# Fitting a minibinder to a Bacillus DUF5412 protein

How do you cover a greasy patch of protein when charges and backbone polar groups sit right beside it? That is the problem posed by this site on a DUF5412 family protein from Bacillus. Burying nonpolar side chains pays, but every polar group that loses its water needs a new partner.

Here is the target: MFSLQGVPKGELIQTVKSPDGKYLIKTYFHNAGSLSADAVRGELVNLNTDSAENIYWNYPDADPYIEWVNKDSVRIGDQTLDISKKETYDWRDDDNHIKEMPKQFIK

And here is our starting minibinder, 89 residues long: SSASKGKFSLGKLSKEELEYLISRAKEAAKLEGEERDKAAKEIAEALAKYGEDAFEYIIELVLNASEEDKMFYNDVLYLSIMAYKALNQ

Co-folded model of the target and the binder:
């Protein structure tokens, strides 16, 4: 279960429709100002039911590349999510993401 | 023999200073608004002088934090990395 209660909606930066036309991925940019990194929220919209749910929350992040691999799987940045299995990504659960941050930003 | 080169330290984190900075970070995690942001920046800048040695300790704070505090400690980590990069340019 993936909750972002209390997080502002953010600024829509990209909308990508699934190959079969049933879904949209909407990504929103969350600018934290000059003192914190920015974040990206990915929202899966079911066009038949008008339901929407968060499936991607990544920090630090700014503008991930989005590509549907097939009708059921979408790549958002470094993550490939199978929506038929209700897969989601939340950086807060990814210990390796946190451990790798110095290497990622120090060249 | 005591052959220290005075008080100038080039990236070595003393145990006492680390404990002080970690204690400040835990207290600062409870702040809000501008006080929180200022504290995160000050702590991150102090930790950045110690480079990768300090990053291990901040990472442990993030990993062991409550969900409420995890964002703050990750801000400290991010800001310390950015400050470290600035010192090495």
């Amino acid at each position: 279960m993936f909750s972002l209660q209390g997080v502002p909606k953010g600024e829509l930066i990209q909308t990508v429709k699934s190959p079969d036309g049933k879904y949209l991925i909407k990504t929103y940019f969350h600018n934290a100002g000059s003192l914190s990194a920015d974040a990206v929220r990915g929202e899966l919209v079911n066009l038949n039911t008008d339901s929407a749910e968060n499936i991607y929350w990544n920090y630090p992040d700014a503008d991930p590349y989005i590509e549907w691999v097939n009708k059921d799987s979408v790549r958002i940045g470094d993550q490939t999510l199978d929506i038929s299995k209700k897969e989601t990504y939340d950086w807060r659960d990814d210990d390796n993401h946190i451990k790798e941050m110095p290497k990622q930003f120090i060249k | 023999s005591s052959a220290s080169k005075g008080k100038f330290s080039l990236g070595k984190l003393s145990k006492e200073e680390l404990e002080y900075l970690i204690s400040r970070a835990k207290e600062a995690a409870k702040l809000e608004g501008e006080e929180r942001d200022k504290a995160a920046k000050e702590i991150a800048e102090a930790l950045a002088k110690y480079g990768e040695d300090a990053f291990e300790y901040i990472i442990e704070l993030v990993l062991n934090a409550s969900e409420e505090d995890k964002m703050f400690y990750n801000d400290v980590l991010y800001l310390s990395i950015m400050a470290y990069k600035a010192l090495n340019q």

Every structure and binding outcome here is a computed prediction, with nothing measured at the bench.

The binder mainly presents helices 3 and 4. They meet a largely helical stretch of the target from W91 to I106, along with target loops bearing L35, S36, A37 and Y59. Each candidate makes two swaps in the parent sequence, our best design so far, and is judged against it. Unless I say we keep the swaps, the parent stays as it is.

## 1. Y78Q and I81L

The Y78Q and I81L swaps seem to hurt predicted binding badly. In the parent, these helix 4 residues share target M101, with binder Y78 also covering target S36, A37 and F105. The candidate has no reliable placement, perhaps because glutamine cannot replace a broad ring.

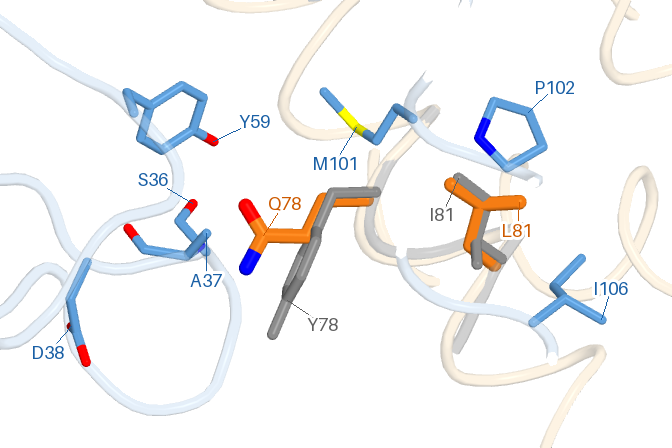
Y78Q and I81L overlaid on the parent's pose, with old side chains gray, new ones orange, and target residues, including S36, M101 and P102, blue. These views use one predicted model apiece and draw its polar contacts as dashes; some don't hold up in repeat predictions, and the text doesn't count them.

## 2. L79W and I81L

It seems that L79W and I81L, placed in the parent sequence, are very unfavorable to predicted binding. On helix 4, L79 rests against target L35, and I81 against target M101, P102 and I106. Tryptophan adds bulk and leucine moves a branch point, but without a trustworthy pose we cannot blame either.

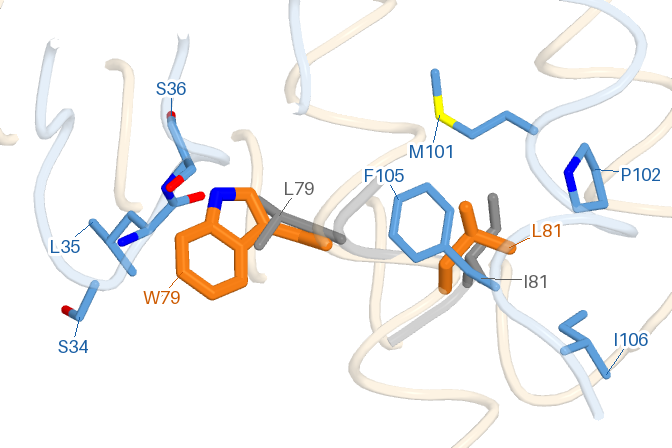
L79W and I81L overlaid on the parent's pose, near target L35, M101 and I106.

## 3. V62A and L63M

The V62A, L63M form of the binder is predicted to grip the target less tightly. Both parent residues reach from helix 3 to target I98, and binder L63 also meets target D95 and K99. Alanine may leave that isoleucine less covered, though the new geometry is uncertain.

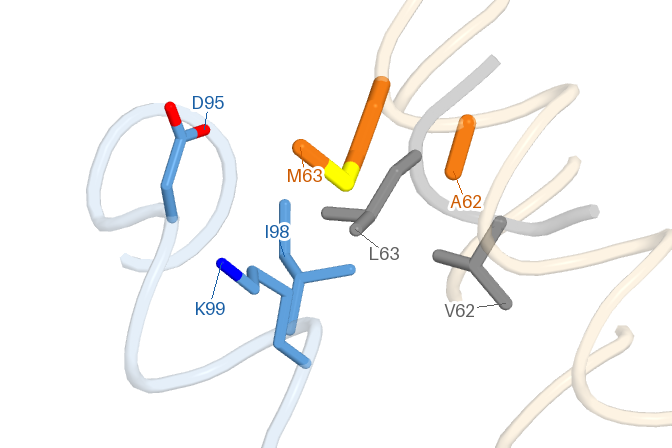
V62A and L63M beside target D95, I98 and K99.

## 4. D37S and L77N

With D37S and L77N, affinity is expected to fall sharply. Binder D37, on helix 2, touches target L35, while L77, on helix 4, lies against target M101. No clear pose emerges. Asparagine is plausibly a poor neighbor for methionine, but either swap could contribute.

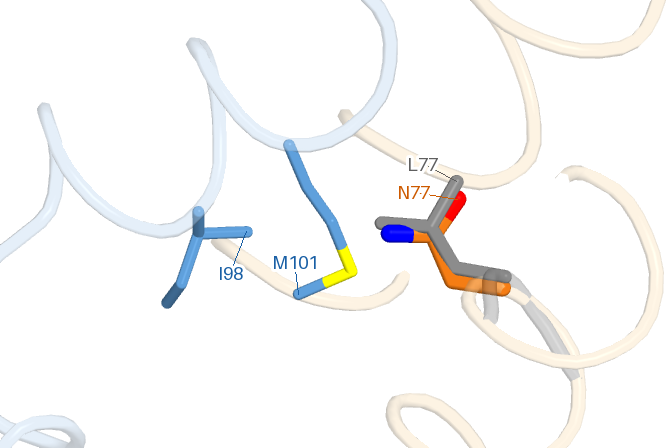
L77N overlaid on the parent's pose, near target I98 and M101.

## 5. N74I and L79P

The computed outcome of N74I and L79P is a much less stable complex. From helix 4, the parent's N74 meets target Y59 and W91, and its L79 meets target L35. The candidate cannot be placed reliably. Proline may disrupt the helix, so we learn little about the isoleucine.

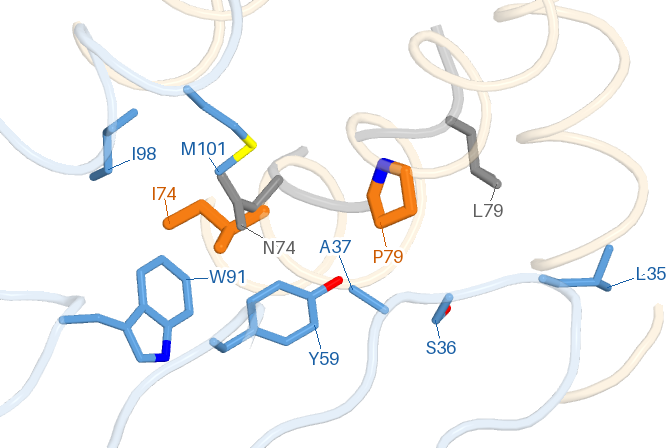
N74I and L79P overlaid on the parent's pose, near target L35, Y59 and W91.

## 6. V62I and E67K

The V62I and E67K swaps seem to help predicted binding. On helix 3, isoleucine keeps valine's contact with target I98 and offers an extra carbon. On helix 4, E67 only grazes target R92, whereas lysine lies along it and forms salt bridges to target D90 and D93.

Matching those acids is an attractive explanation, although the swaps are not tested apart and other contacts shift, with binder Y84 leaving target I106. We keep both swaps in the parent sequence.

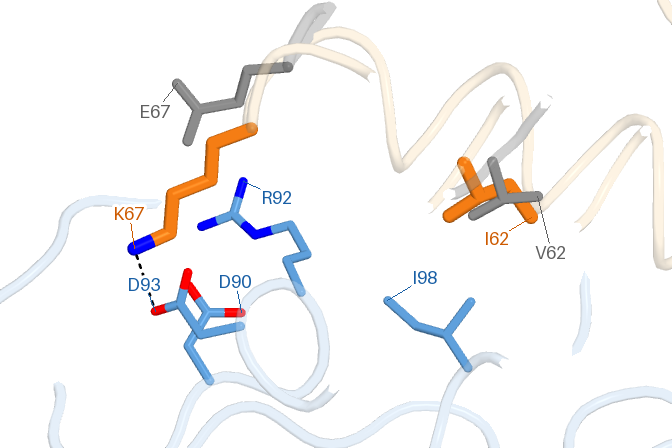
V62I and E67K with target D90, R92, D93 and I98.

## 7. M71I and L77F

In the new parent, M71I and L77F appear strongly unfavorable to modelled binding. On helix 4, M71 lies against target W91 and R92, and L77 against target M101. A branched isoleucine and a rigid ring may fit these spaces poorly, but we have no dependable pose to check.

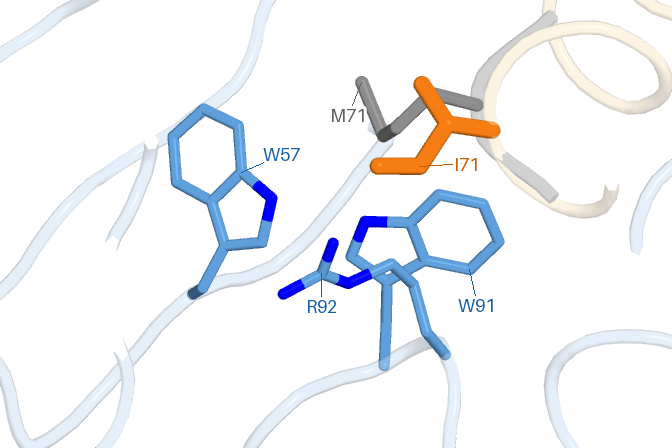
M71I overlaid on the parent's pose, near target W57, W91 and R92.

## 8. Y78H and I81P

The binder carrying Y78H and I81P is predicted to hold on far less tightly. The parent's Y78 spans target L35, S36, A37 and F105, and its I81 covers target P102, F105 and I106. The new contacts are unresolved, but a smaller ring and a proline within helix 4 could each undermine that surface.

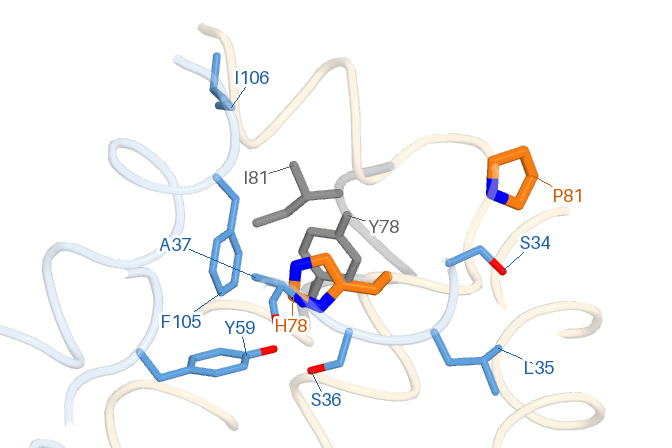
Y78H and I81P overlaid on the parent's pose, near target S36, F105 and I106.

## 9. K70I and Y78M

Given K70I and Y78M, we expect affinity to drop steeply. Both sit on helix 4, where K70 runs alongside target R92 and Y78 connects the target's L35 loop with F105. The candidate's position is uncertain. Losing lysine's reach or tyrosine's flat face might be responsible.

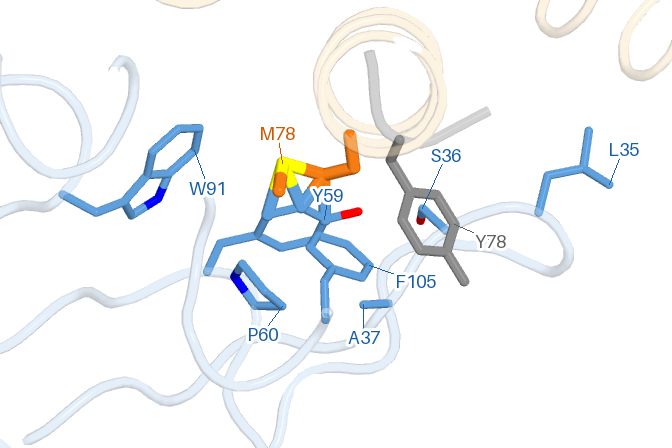
Y78M among target L35, S36, A37, Y59 and F105.

## 10. L77E and Y78F

For L77E and Y78F, the predicted result is a severely destabilized complex. Phenylalanine removes only the hydroxyl from binder Y78, while glutamate puts a charge where binder L77 meets target M101. I suspect the cost of burying that charge, but no convincing pose emerges, and the hydroxyl may matter too.

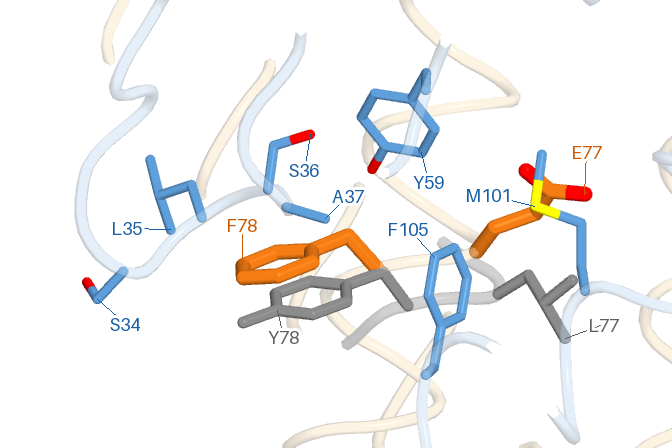
L77E and Y78F overlaid on the parent's pose, near target S36, M101 and F105.

## 11. L79N and K85R

The L79N and K85R swaps seem to improve computed binding. On helix 4, L79 simply leans on target L35, whereas asparagine hydrogen bonds to that residue's backbone. Further along, arginine only brushes target F105 and I106, just as lysine does in the parent.

The hydrogen bond is the likelier explanation, though it is not isolated. Notice that even a greasy target residue offers a polar backbone. Both swaps go forward.

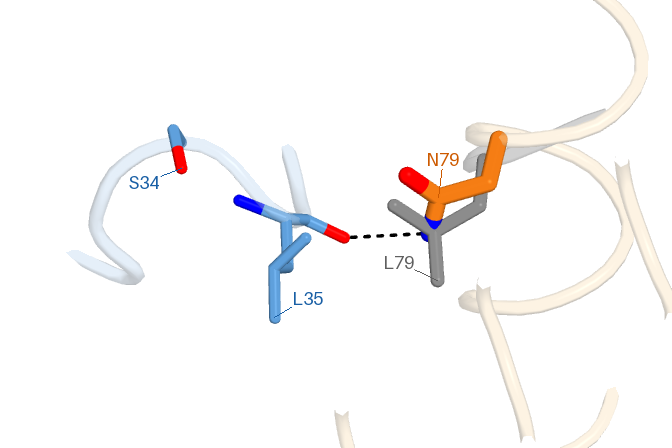
L79N beside target S34 and L35.

## 12. L63V and R85P

It seems that L63V and R85P, added to this parent, are highly unfavorable to predicted binding. On helix 3, the shorter valine keeps target D95 and I98 but loses K99. Proline gives up arginine's light touch on target F105 and I106, and may distort helix 4. Gains elsewhere, including a hydrogen bond from binder D75 to target Y59, apparently cannot compensate.

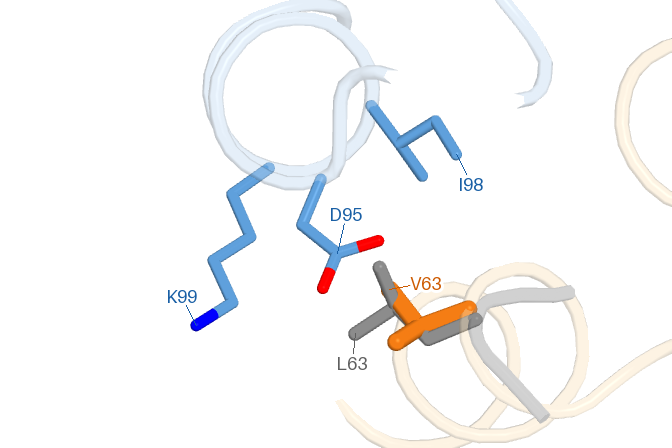
L63V facing target D95, I98 and K99.

## 13. L63P and K67Q

The L63P, K67Q form has a far looser predicted grip. Neutral glutamine cannot reproduce binder K67's salt bridges to target D90 and D93. Proline, replacing a leucine that meets target D95, I98 and K99, could also strain helix 3. Both ideas are inferences, since the candidate has no settled pose.

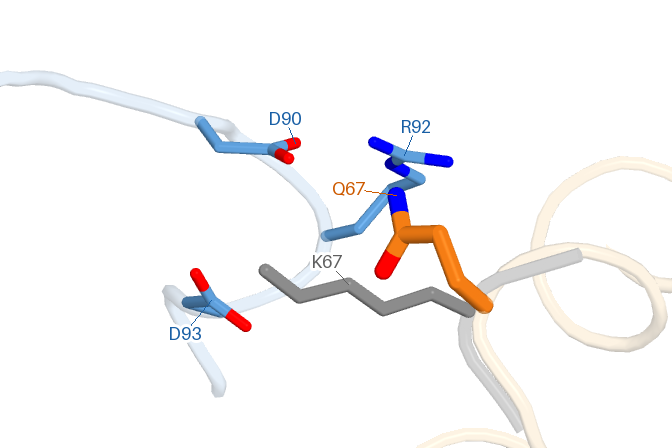
K67Q overlaid on the parent's pose, near target D90, R92 and D93.

## 14. Y78Q and I81H

With Y78Q and I81H, affinity is predicted to decrease greatly. Binder Y78 and I81 both touch target F105, and I81 also covers target P102 and I106. We cannot trust the new placement, but more polar side chains would seem ill suited to this oily patch.

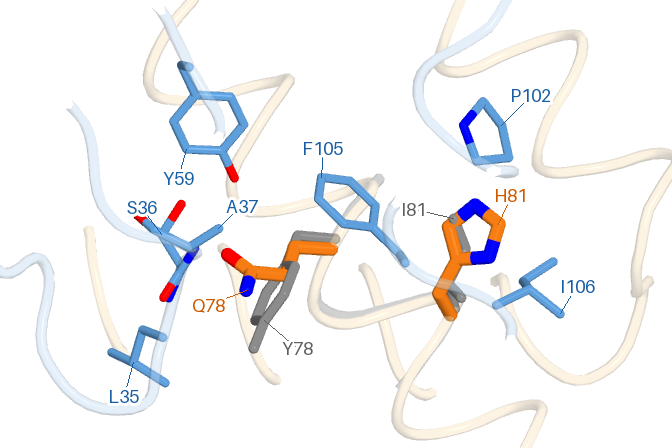
Y78Q and I81H overlaid on the parent's pose, near target P102, F105 and I106.

## 15. E68K and K70R

The modelled outcome of E68K and K70R is a greatly weakened complex. Early in helix 4, E68 skims target R92, and its replacement finds no steady partner. Binder K70 rests on target R92, whereas arginine hydrogen bonds to that residue's backbone and forms a salt bridge with target D95.

Those new bonds do not explain the loss. However, the pose shifts and binder D75 loses its hydrogen bond to target S36, so a local gain may cost the wider fit.

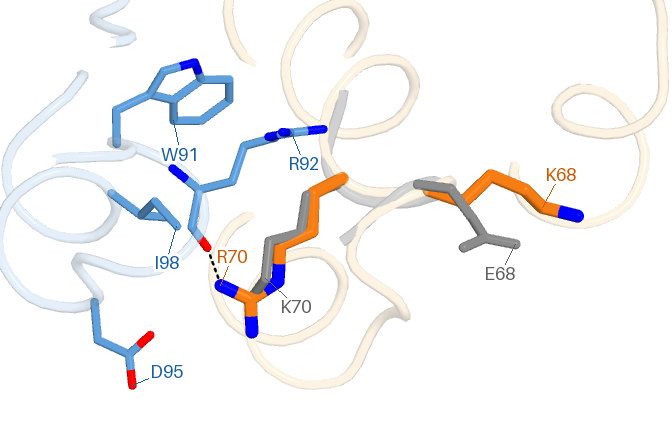
E68K and K70R with target W91, R92, D95 and I98.

## 16. I59Q and N74M

The I59Q and N74M swaps seem to benefit predicted binding. On helix 3, glutamine keeps isoleucine's contact with target P102 and adds hydrogen bonds to the backbone of target I98 and K99. On helix 4, methionine retains asparagine's contacts with target Y59, W91 and M101, and also reaches I98.

One position becomes more polar and the other less, each plausibly matching its surroundings. Elsewhere, binder A40 picks up target L35 as binder Y78 leaves it. We keep both swaps.

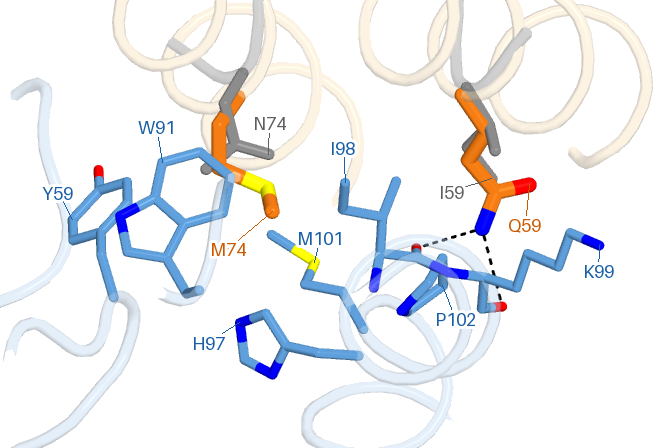
I59Q and N74M among target Y59, W91, I98, K99, M101 and P102.

## 17. M74Y and Y78R

Placed in this parent, M74Y and Y78R look very unfavorable to computed binding. Binder M74 nestles among target Y59, W91, I98 and M101, where a stiff ring may not fit. Arginine brings charge to where binder Y78 meets target M101 and F105. No reliable pose distinguishes these possibilities.

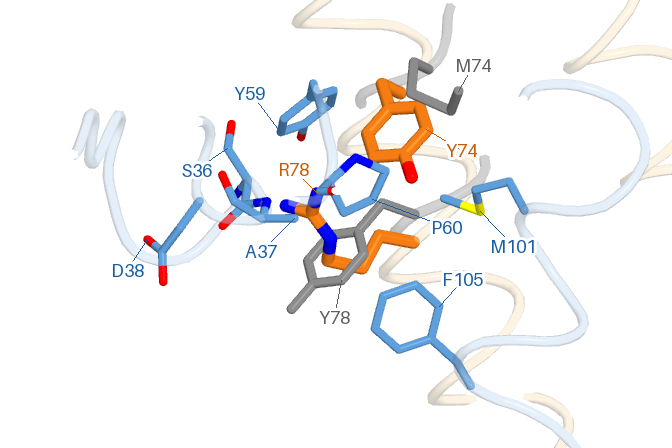
M74Y and Y78R overlaid on the parent's pose, near target Y59, M101 and F105.

## 18. D37N and M74E

The D37N, M74E binder is predicted to grip much less tightly. On helix 2, asparagine makes fuller contact with target L35 than aspartate does. Glutamate at binder position 74 still meets target Y59, W91 and M101, but loses I98. Stripping water from a carboxylate among these largely nonpolar neighbors is probably expensive.

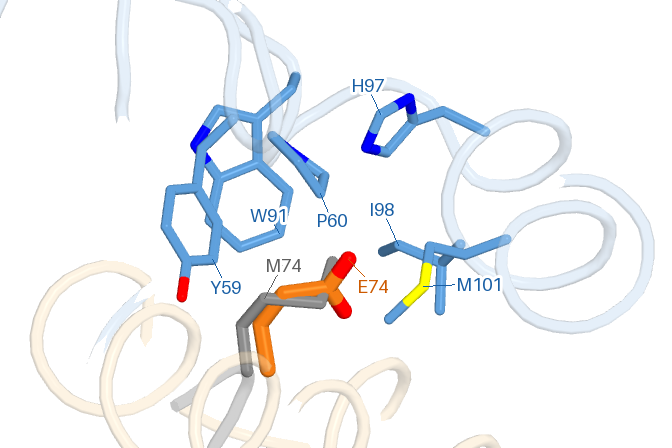
M74E among target Y59, W91, I98 and M101.

## 19. I62Y and K70Q

With I62Y and K70Q, expected affinity declines sharply. Tyrosine keeps isoleucine's contact with target I98 and adds W91, but glutamine loses lysine's hold on target W91 and R92. Binder Q59 also slips off target P102, and binder L63 off target D95 and K99, suggesting that the large ring may unseat helix 3.

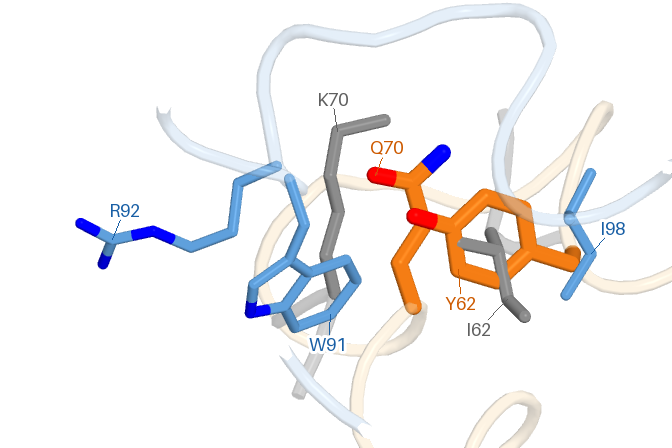
I62Y and K70Q beside target W91, R92 and I98.

## What this target wants

The best design is candidate 16, which carries I59Q, V62I, E67K, N74M, L79N and K85R. It is predicted to bind far better than the start, with a confidently modelled interface.

Here is its sequence: SSASKGKFSLGKLSKEELEYLISRAKEAAKLEGEERDKAAKEIAEALAKYGEDAFEYIQELILNASKEDKMFYMDVLYNSIMAYRALNQ

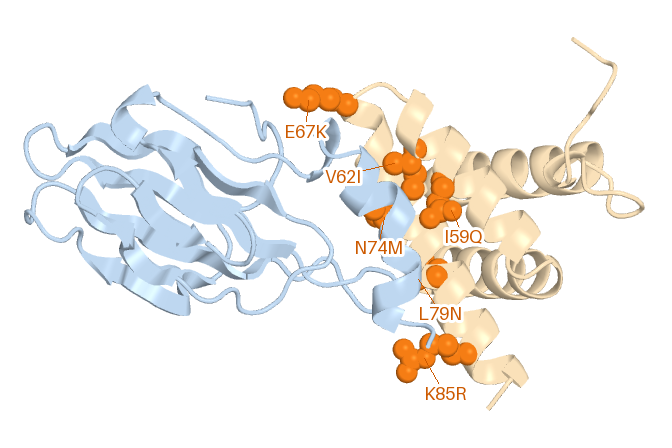
The whole final complex, with the target pale blue, the binder pale orange, and side chains that differ from the start as orange spheres.

The predictions favor a closely fitted, largely nonpolar center. Binder I62 and L63 cover target I98, while the flexible binder methionines M71 and M74 lie against target Y59 and W91. Binder L77, Y78 and I81 together cover target M101, P102, F105 and I106. Every candidate that alters that trio fares far worse, which argues for a tyrosine flanked by aliphatic side chains.

Around this center, the predictions favor polar groups with definite partners. Binder K67 pairs with target D90 and D93, and binder D75 hydrogen bonds to target S36 and Y59. The amides of binder Q59 and N79 find the target's backbone. Lysine also appears worth keeping at binder position 70, alongside target W91 and R92.

They disfavor prolines in the contacting helices, charges at binder positions 74, 77 and 78, and bulky rings in place of slimmer side chains. Because every swap comes with a companion, these preferences remain inferences. And they favor judging the interface as a whole, since a candidate can gain a salt bridge and still lose predicted affinity.